The target was a bacterial CENP-V/GFA domain-containing protein.

Target sequence: MNWNTTCHCGAVSVRLAKAPEEIAECNCSLCFSHGILWSYMSPRDVVIEGATRTYNRADRENPNSDLHFCATCGCTTHWSATAGLIERMGGEVDMMGVNMRLFDPAQLSGLKLSFPDGRGWSGEGPWGYAREHEVMR

Starting minibinder sequence: NSKKLRAEFKAIVKYLLEHGFSKEFAEEAYKKMIKLLEKNEEELRKLKQEIMKKIIHHDDNNN

Computed backbone of the complex, before any changes:
């Protein structure tokens, strides 16, 4: 199965060298406001081509990630580690996130779906939230 | 190689303690990474990724 897609307008392409292992629907304030589905992988396994712009978490001092979106249609494509995060982690971060909403929903069928509780997690214990049939707090 | 990985583990733990994660979480993360250092490189990689997911997605405003 080929793991190739584009943003809505086609200007940015995304290719994965490996099948994603799971999809995460995080509810943190950034992820919720953008409606993103993440799959996490090594940058060595991802090819992004085309013009993107970034949101560098203007609400944070020393942010950890750049959120990329298509310069034309605005689709979120991926996050990448900032230079600051790389430095804080000792010189290497072998992880990025790809927005799986860019792929055909049928292609995502059968992948494990997780619900990281970025909004409410206390810093200890289980960090998932339960999905309900109504808007969640 | 082991020396470099231990330095990386300490950098991860330092970040966790400085950015709103509990001492218990940071200490357990360190213990798990050390335990896997001698056993399985792929399991260690997966554990580091899970820790990084929490670093990226933890909304500091919840604490």
């Amino acid at each position: 199965m080929n793991w190739n897609t584009t943003c809505h307008c086609g200007a940015v392409s995304v290719r994965l060298a490996k099948a994603p292992e799971e999809i995460a629907e995080c509810n943190c304030s950034l992820c919720f406001s953008h409606g993103i589905l993440w799959s996490y992988m090594s940058p060595r396994d991802v090819v992004i081509e085309g013009a993107t712009r970034t949101y560098n978490r203007a609400d944070r001092e020393n942010p950890n990630s750049d959120l990329h979106f298509c310069a034309t249609c605005g689709c979120t494509t991926h996050w990448s580690a900032t230079a600051g995060l790389i430095e804080r982690m000792g010189g290497e971060v072998d992880m990025m996130g790809v927005n799986m909403r860019l792929f055909d929903p049928a292609q995502l069928s059968g992948l494990k779906l997780s619900f990281p509780d970025g909004r409410g997690w206390s810093g200890e214990g289980p960090w998932g939230y339960a999905r309900e049939h109504e808007v969640m707090r | 190689n082991s020396k470099k990985l231990r330095a990386e583990f300490k950098a991860i733990v330092k970040y966790l303690l400085e950015h709103g994660f509990s001492k218990e979480f940071a200490e357990e993360a360190y213990k798990k990474m050390i335990k896997l250092l001698e056993k399985n490189e792929e399991e260690l990689r997966k554990l580091k990724q899970e820790i990084m997911k929490k670093i990226i997605h933890h909304d500091d405003n919840n604490n």

All structures and binding outcomes here were predicted by computer, and none was measured.

Under H57K and N62Y, predicted binding to the target was about the same. The binder's H57, on helix 3, had rested against target C26, W38 and Y40 and hydrogen-bonded to Y40, whereas lysine lay against target W127. In the binder's tail, Y62 gave up the asparagine's hold on target R119, and D59 lost its hydrogen bonds to target S29 and G118. New contacts, including a salt bridge from binder D60 to target R57, may have offset these losses. The starting design remained the running best.

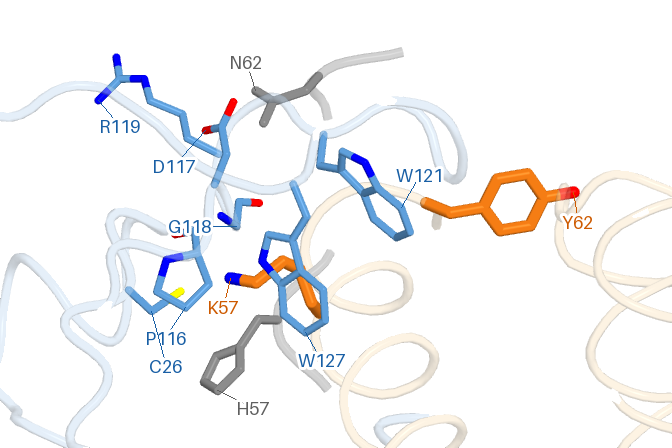
H57K and N62Y, with old side chains in gray, new ones in orange, and target residues including C26, R119 and W127 in blue. Here and below, any dashes link polar atoms that lie close in one sampled model; the description keeps to bonds found in a majority of the models.

One would expect the E8R/K54R mutant to bind the target more tightly than the running best. On binder helix 1, E8 had only grazed target M89, but arginine formed a salt bridge with target E92 and a hydrogen bond to the backbone of G90. On binder helix 3, R54 lay against target W121 and W127, as the lysine had. Trading a negative charge for a positive one near a target glutamate is a plausible explanation, although neither mutation was tried alone. Both were carried forward.

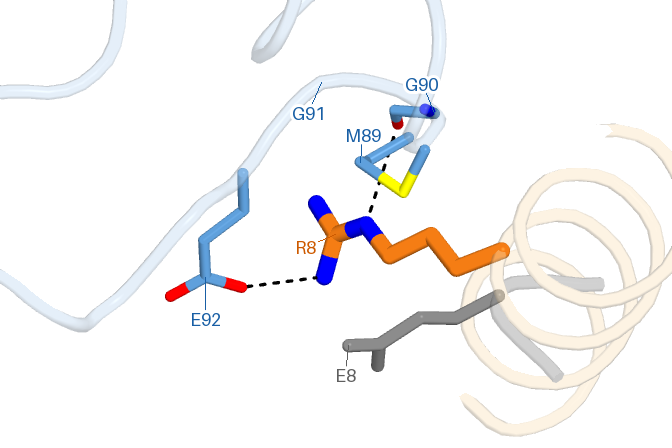
E8R beside target M89, G90, G91 and E92.

After R45Y and R54P, the predicted affinity was far lower, and the pair was dropped. Binder R45 had made no lasting contact, while R54 had leaned on target W121 and W127. The mutant could not be placed reliably on the target, so its contacts were unknown. Proline lacks the backbone NH that a helix needs, and it may have distorted helix 3 as well as removing a long side chain from the tryptophans.

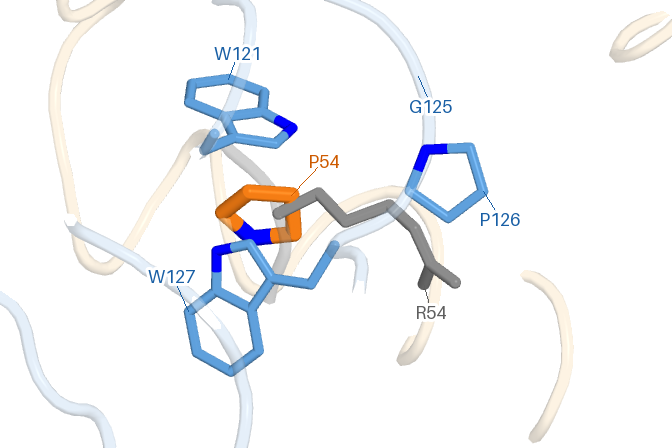
R54P with target W121, G125, P126 and W127.

Note on F25D with R54T: predicted binding went down sharply. F25 on binder helix 2 and R54 on helix 3 had both touched target W121, and no dependable model of the new complex emerged. Aspartate is small and charged, and threonine is short and a poor helix former, so neither seemed suited to covering a broad indole ring. The running best was unchanged.

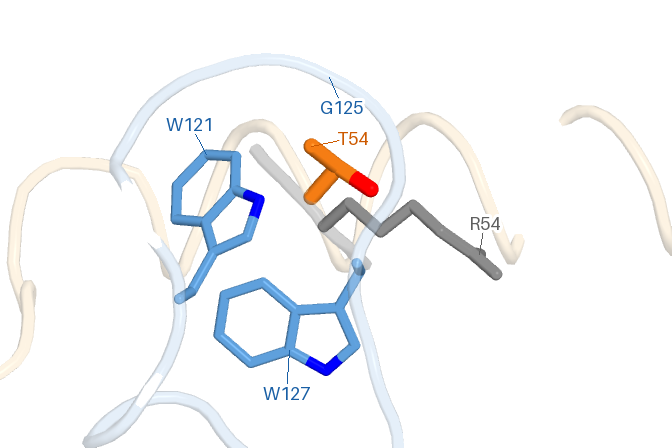
R54T near target W121, G125 and W127.

Under Y15F and D60E, computed binding was worse, so neither was kept. Y15, on binder helix 1, had hydrogen-bonded to target N64 while lying against R88 and M89, and binder D60 had paired with target R60. The mutant's position on the target was uncertain. Both swaps look conservative, but phenylalanine lacks the hydrogen-bonding hydroxyl and glutamate holds its charge farther out, and either could have mattered.

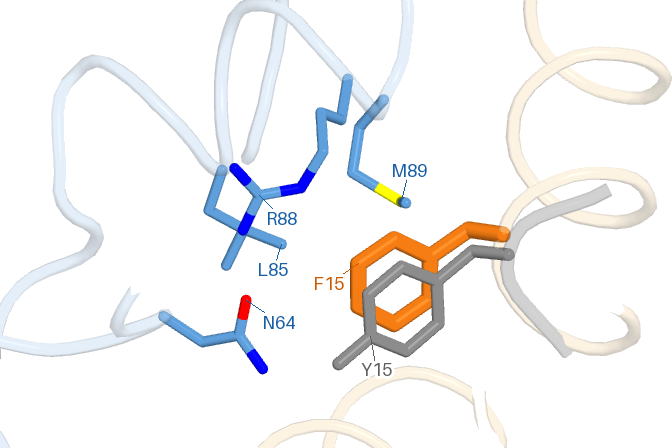
Y15F among target N64, L85, R88 and M89.

The A11Q/Y15Q mutant was expected to bind more weakly than the running best and was set aside. Both original residues had faced target M89 from binder helix 1. With no trustworthy structure for the mutant, one can only infer that glutamine was a poor substitute for the tyrosine ring, or fitted badly where the alanine had been.

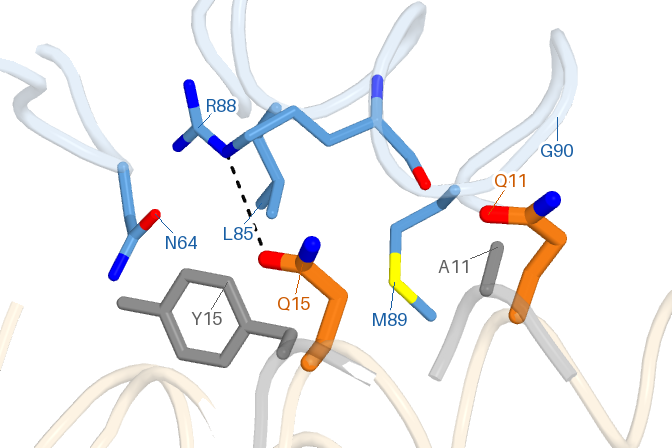
A11Q and Y15Q with target N64, R88, M89 and G90.

After F25I and R54H, the modelled affinity was much lower, and the running best stood. Binder F25 and R54 had shared target W121, with the arginine also reaching W127, but where their replacements sat could not be established. Isoleucine is hydrophobic without offering a flat face, and histidine is shorter than arginine and mostly uncharged. The tryptophans may have needed the ring at 25, the long cation at 54, or both.

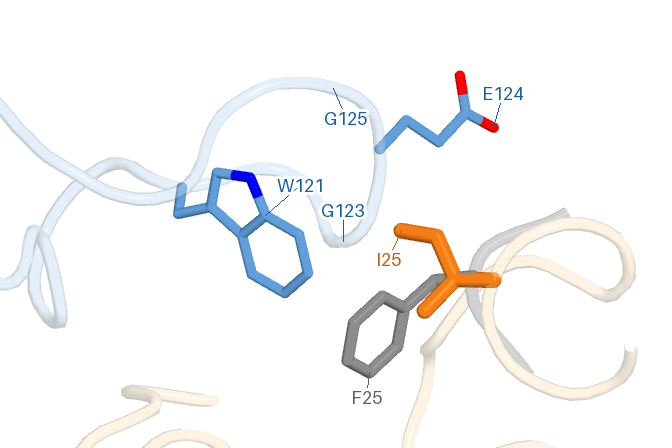
F25I near target W121, G123, E124 and G125.

Note on A11K with F25Y: predicted binding went up, and both joined the running best. Binder K11 kept the contact with target M89 and extended to G90, which suggested that this position had room for a long side chain. Binder Y25 stayed against target W121, and S22 gained a contact with target E124. The lysine's hydrocarbon stem may have added useful surface while tyrosine preserved the aromatic contact, but their contributions could not be separated.

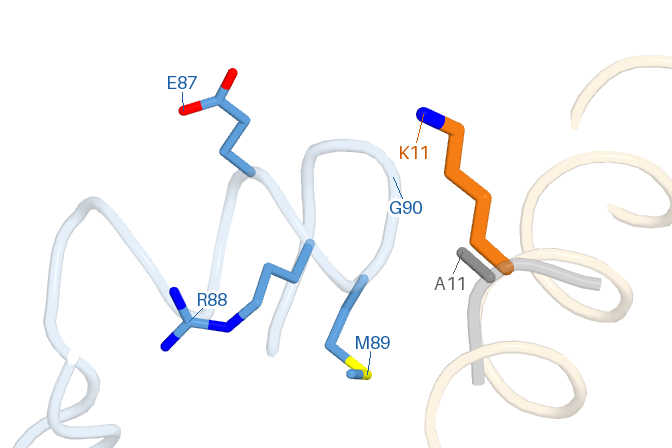
A11K beside target E87, R88, M89 and G90.

Under Q49W, M52Y and D59E, computed binding was better, and all three were kept. On binder helix 3, Q49 had touched only target M95, whereas tryptophan spread across Y40, M41, S42, D94 and M95 and hydrogen-bonded to D94. Binder Y52 held on to target M89, V93 and M95 but lost the methionine's contact with L85. In the tail, D59 had sat by target C28, S29, G118 and R119, and glutamate instead formed a salt bridge with target R60. The broad footprint of the indole was a likely source of the gain, though it was never tested alone.

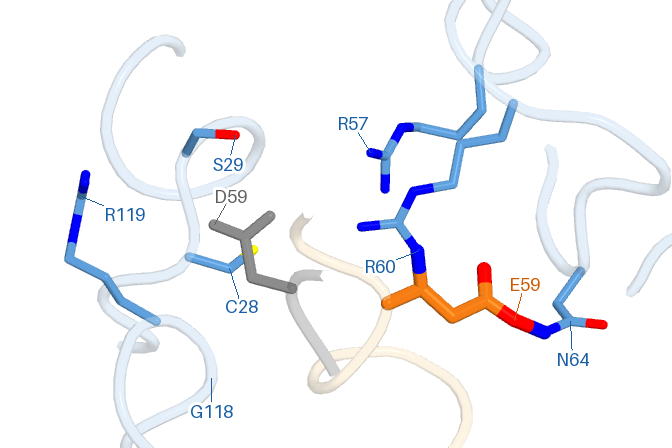
D59E with target C28, S29, R60, G118 and R119.

One would expect the Y15G/R45Y/E59V mutant to bind far more weakly than the running best, and it was discarded. Its bound arrangement was unclear. Glycine removed the ring that had met target N64, R88 and M89, and it also tends to loosen helices. Valine could not reproduce the salt bridge to target R60. Binder R45 had only brushed target D94, so its replacement was harder to judge from contacts.

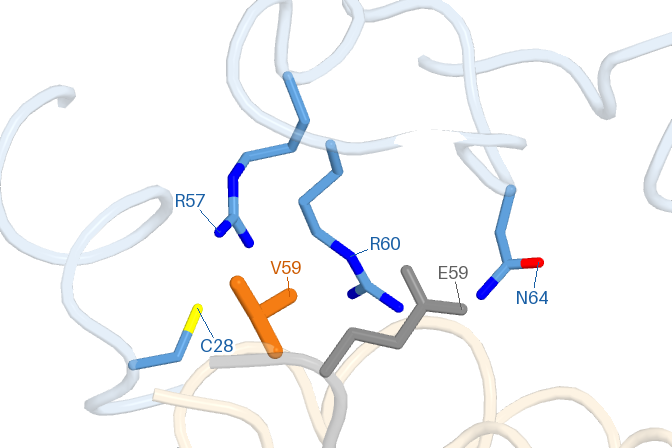
E59V near target C28, R57, R60 and N64.

After I34M, W49Q and E59D, the predicted affinity was far lower, so none was adopted. Position 34, on binder helix 2, had no stable target contact with either side chain. Returning to glutamine at 49 left only target M95 and the backbone of D94 within reach. Aspartate at 59 hydrogen-bonded to target N64 but lost the salt bridge with R60. Since binder Y52 was still present, this pointed to W49, E59 or both as important, although I34M might also have disturbed the binder's own fold.

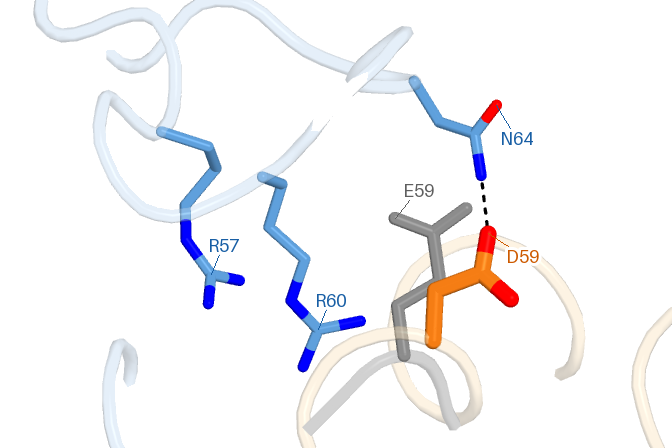
E59D with target R57, R60 and N64.

Note on E24K with N61L: modelled binding went up, and this mutant became the running best. E24, on binder helix 2, had placed a negative charge close to target E124. Lysine made only glancing contact there, so any benefit probably came from relieving repulsion. In the binder's tail, N61 had skimmed target R60 and leucine skimmed N64, which explained little.

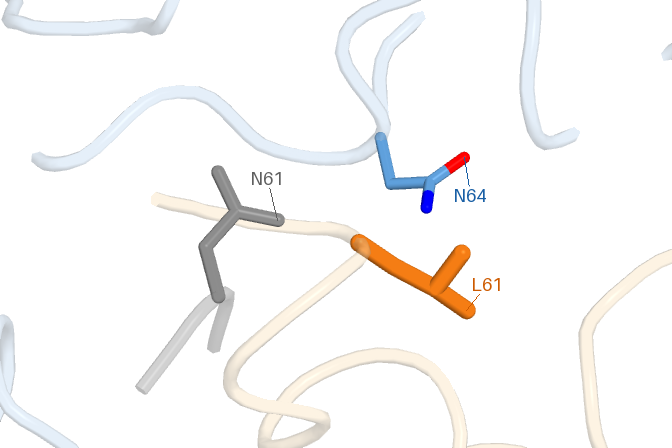
N61L beside target N64, with the old binder superimposed on the new pose.

Under R8V and K53R, predicted binding was much worse, and both were rejected. Binder V8 still touched target G90 but lost the hydrogen bond to its backbone and the salt bridge with E92. On binder helix 3, R53 stayed against target Y40 and M95 but lacked the lysine's salt bridge with E22 and its contact with W127. The loss of these charge pairs may account for the drop, and keeping a positive charge at 53 was not enough to preserve its pairing.

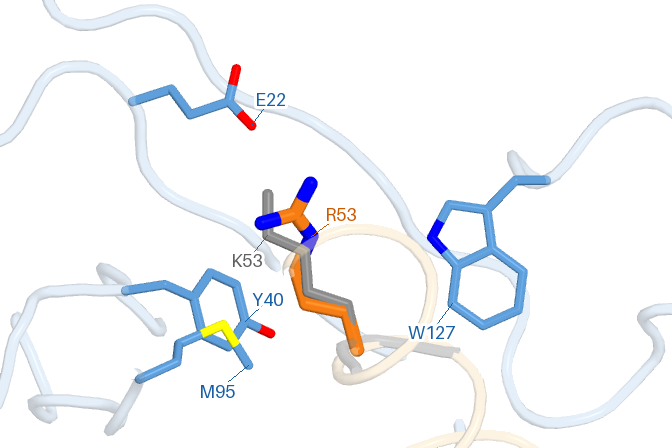
K53R among target E22, Y40, M95 and W127.

The Y52T/K53L mutant was expected to bind far more weakly than the running best and went no further. Binder Y52 had covered target M89, V93 and M95 and hydrogen-bonded to the backbone of E92, while threonine reached only M95. Binder L53 retained the contacts with target Y40, M95 and W127 but had no charge for E22. The salt bridge from binder R8 to target E92 also disappeared, suggesting that the disturbance spread to helix 1.

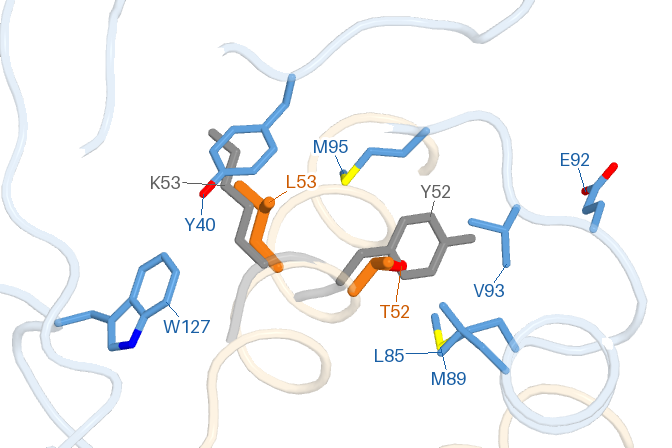
Y52T and K53L with target Y40, M89, E92, V93, M95 and W127.

After F21L, H57V and L61H, the computed affinity was far lower, leaving the running best in place. F21, in the loop after binder helix 1, had rested on target W121. Binder H57 had nestled among target C26, W38, Y40 and W127, while L61 had hardly met the target. No reliable complex was obtained, but leucine lacks an aromatic face, and the valine side chain cannot hydrogen-bond to Y40. Lysine had been tolerated at 57 in an earlier mutant, so histidine itself may not have been essential.

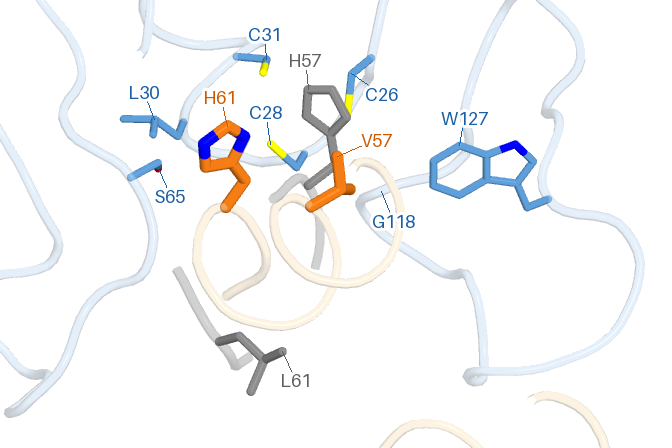
H57V and L61H with target C26, C28, S65, G118 and W127.

Note on R45K with L61A: predicted binding went down, and the pair was not kept. Binder R45 had lightly touched target E21 and D94, and binder L61 had just reached target N64. Neither replacement made a lasting contact, and binder K11 slipped off target G90. These small differences did not clearly explain the result.

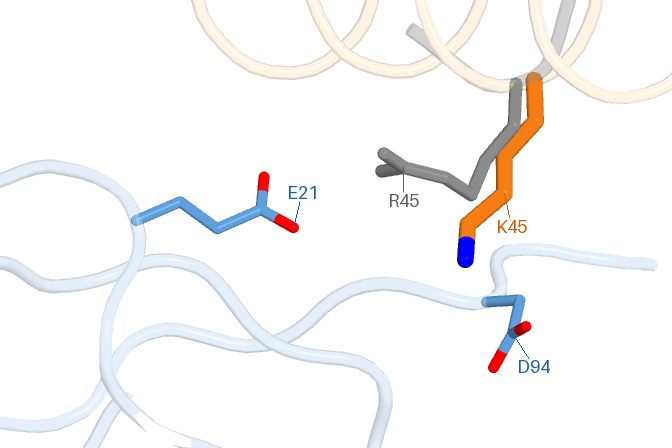
R45K near target E21 and D94.

The overall best design carried E8R, A11K, E24K, F25Y, Q49W, M52Y, K54R, D59E and N61L, and it was predicted to bind far better than the starting design, with a confidently modelled interface.

Final sequence: NSKKLRARFKKIVKYLLEHGFSKKYAEEAYKKMIKLLEKNEEELRKLKWEIYKRIIHHEDLNN

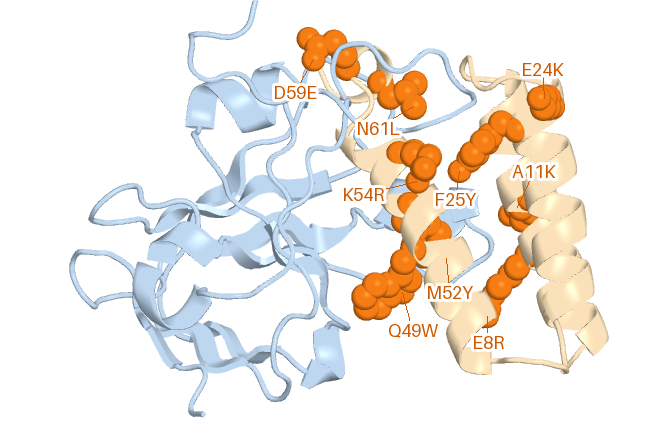
The final complex, with the target in pale blue, the binder in pale orange and the side chains that differ from the start as orange spheres.

The predictions favored large side chains along binder helix 3: tryptophan at 49 across target Y40, D94 and M95, tyrosine at 52 on target M89 and V93, and lysine at 53 paired with target E22. Binder I56 and H57 continued that surface to target W79, W38 and Y40. Around target W121 and W127, the favored set was aromatic rings at binder 21 and 25 and a long positive side chain at 54.

On helix 1, the predictions favored arginine at 8 facing target E92, lysine at 11 by G90, and tyrosine at 15 spanning N64, R88 and M89. They also favored lysine over glutamate at 24, near target E124, and glutamate at 59, whose partners in the final model were target S29, G118 and R119 rather than R60. Because mutations always came in groups, these preferences remained inferences. The changes to avoid, as predicted, were short or helix-breaking residues at 54, loss of the rings at 15, 21, 25, 49 or 52, and anything that broke the salt bridges from 8 and 53.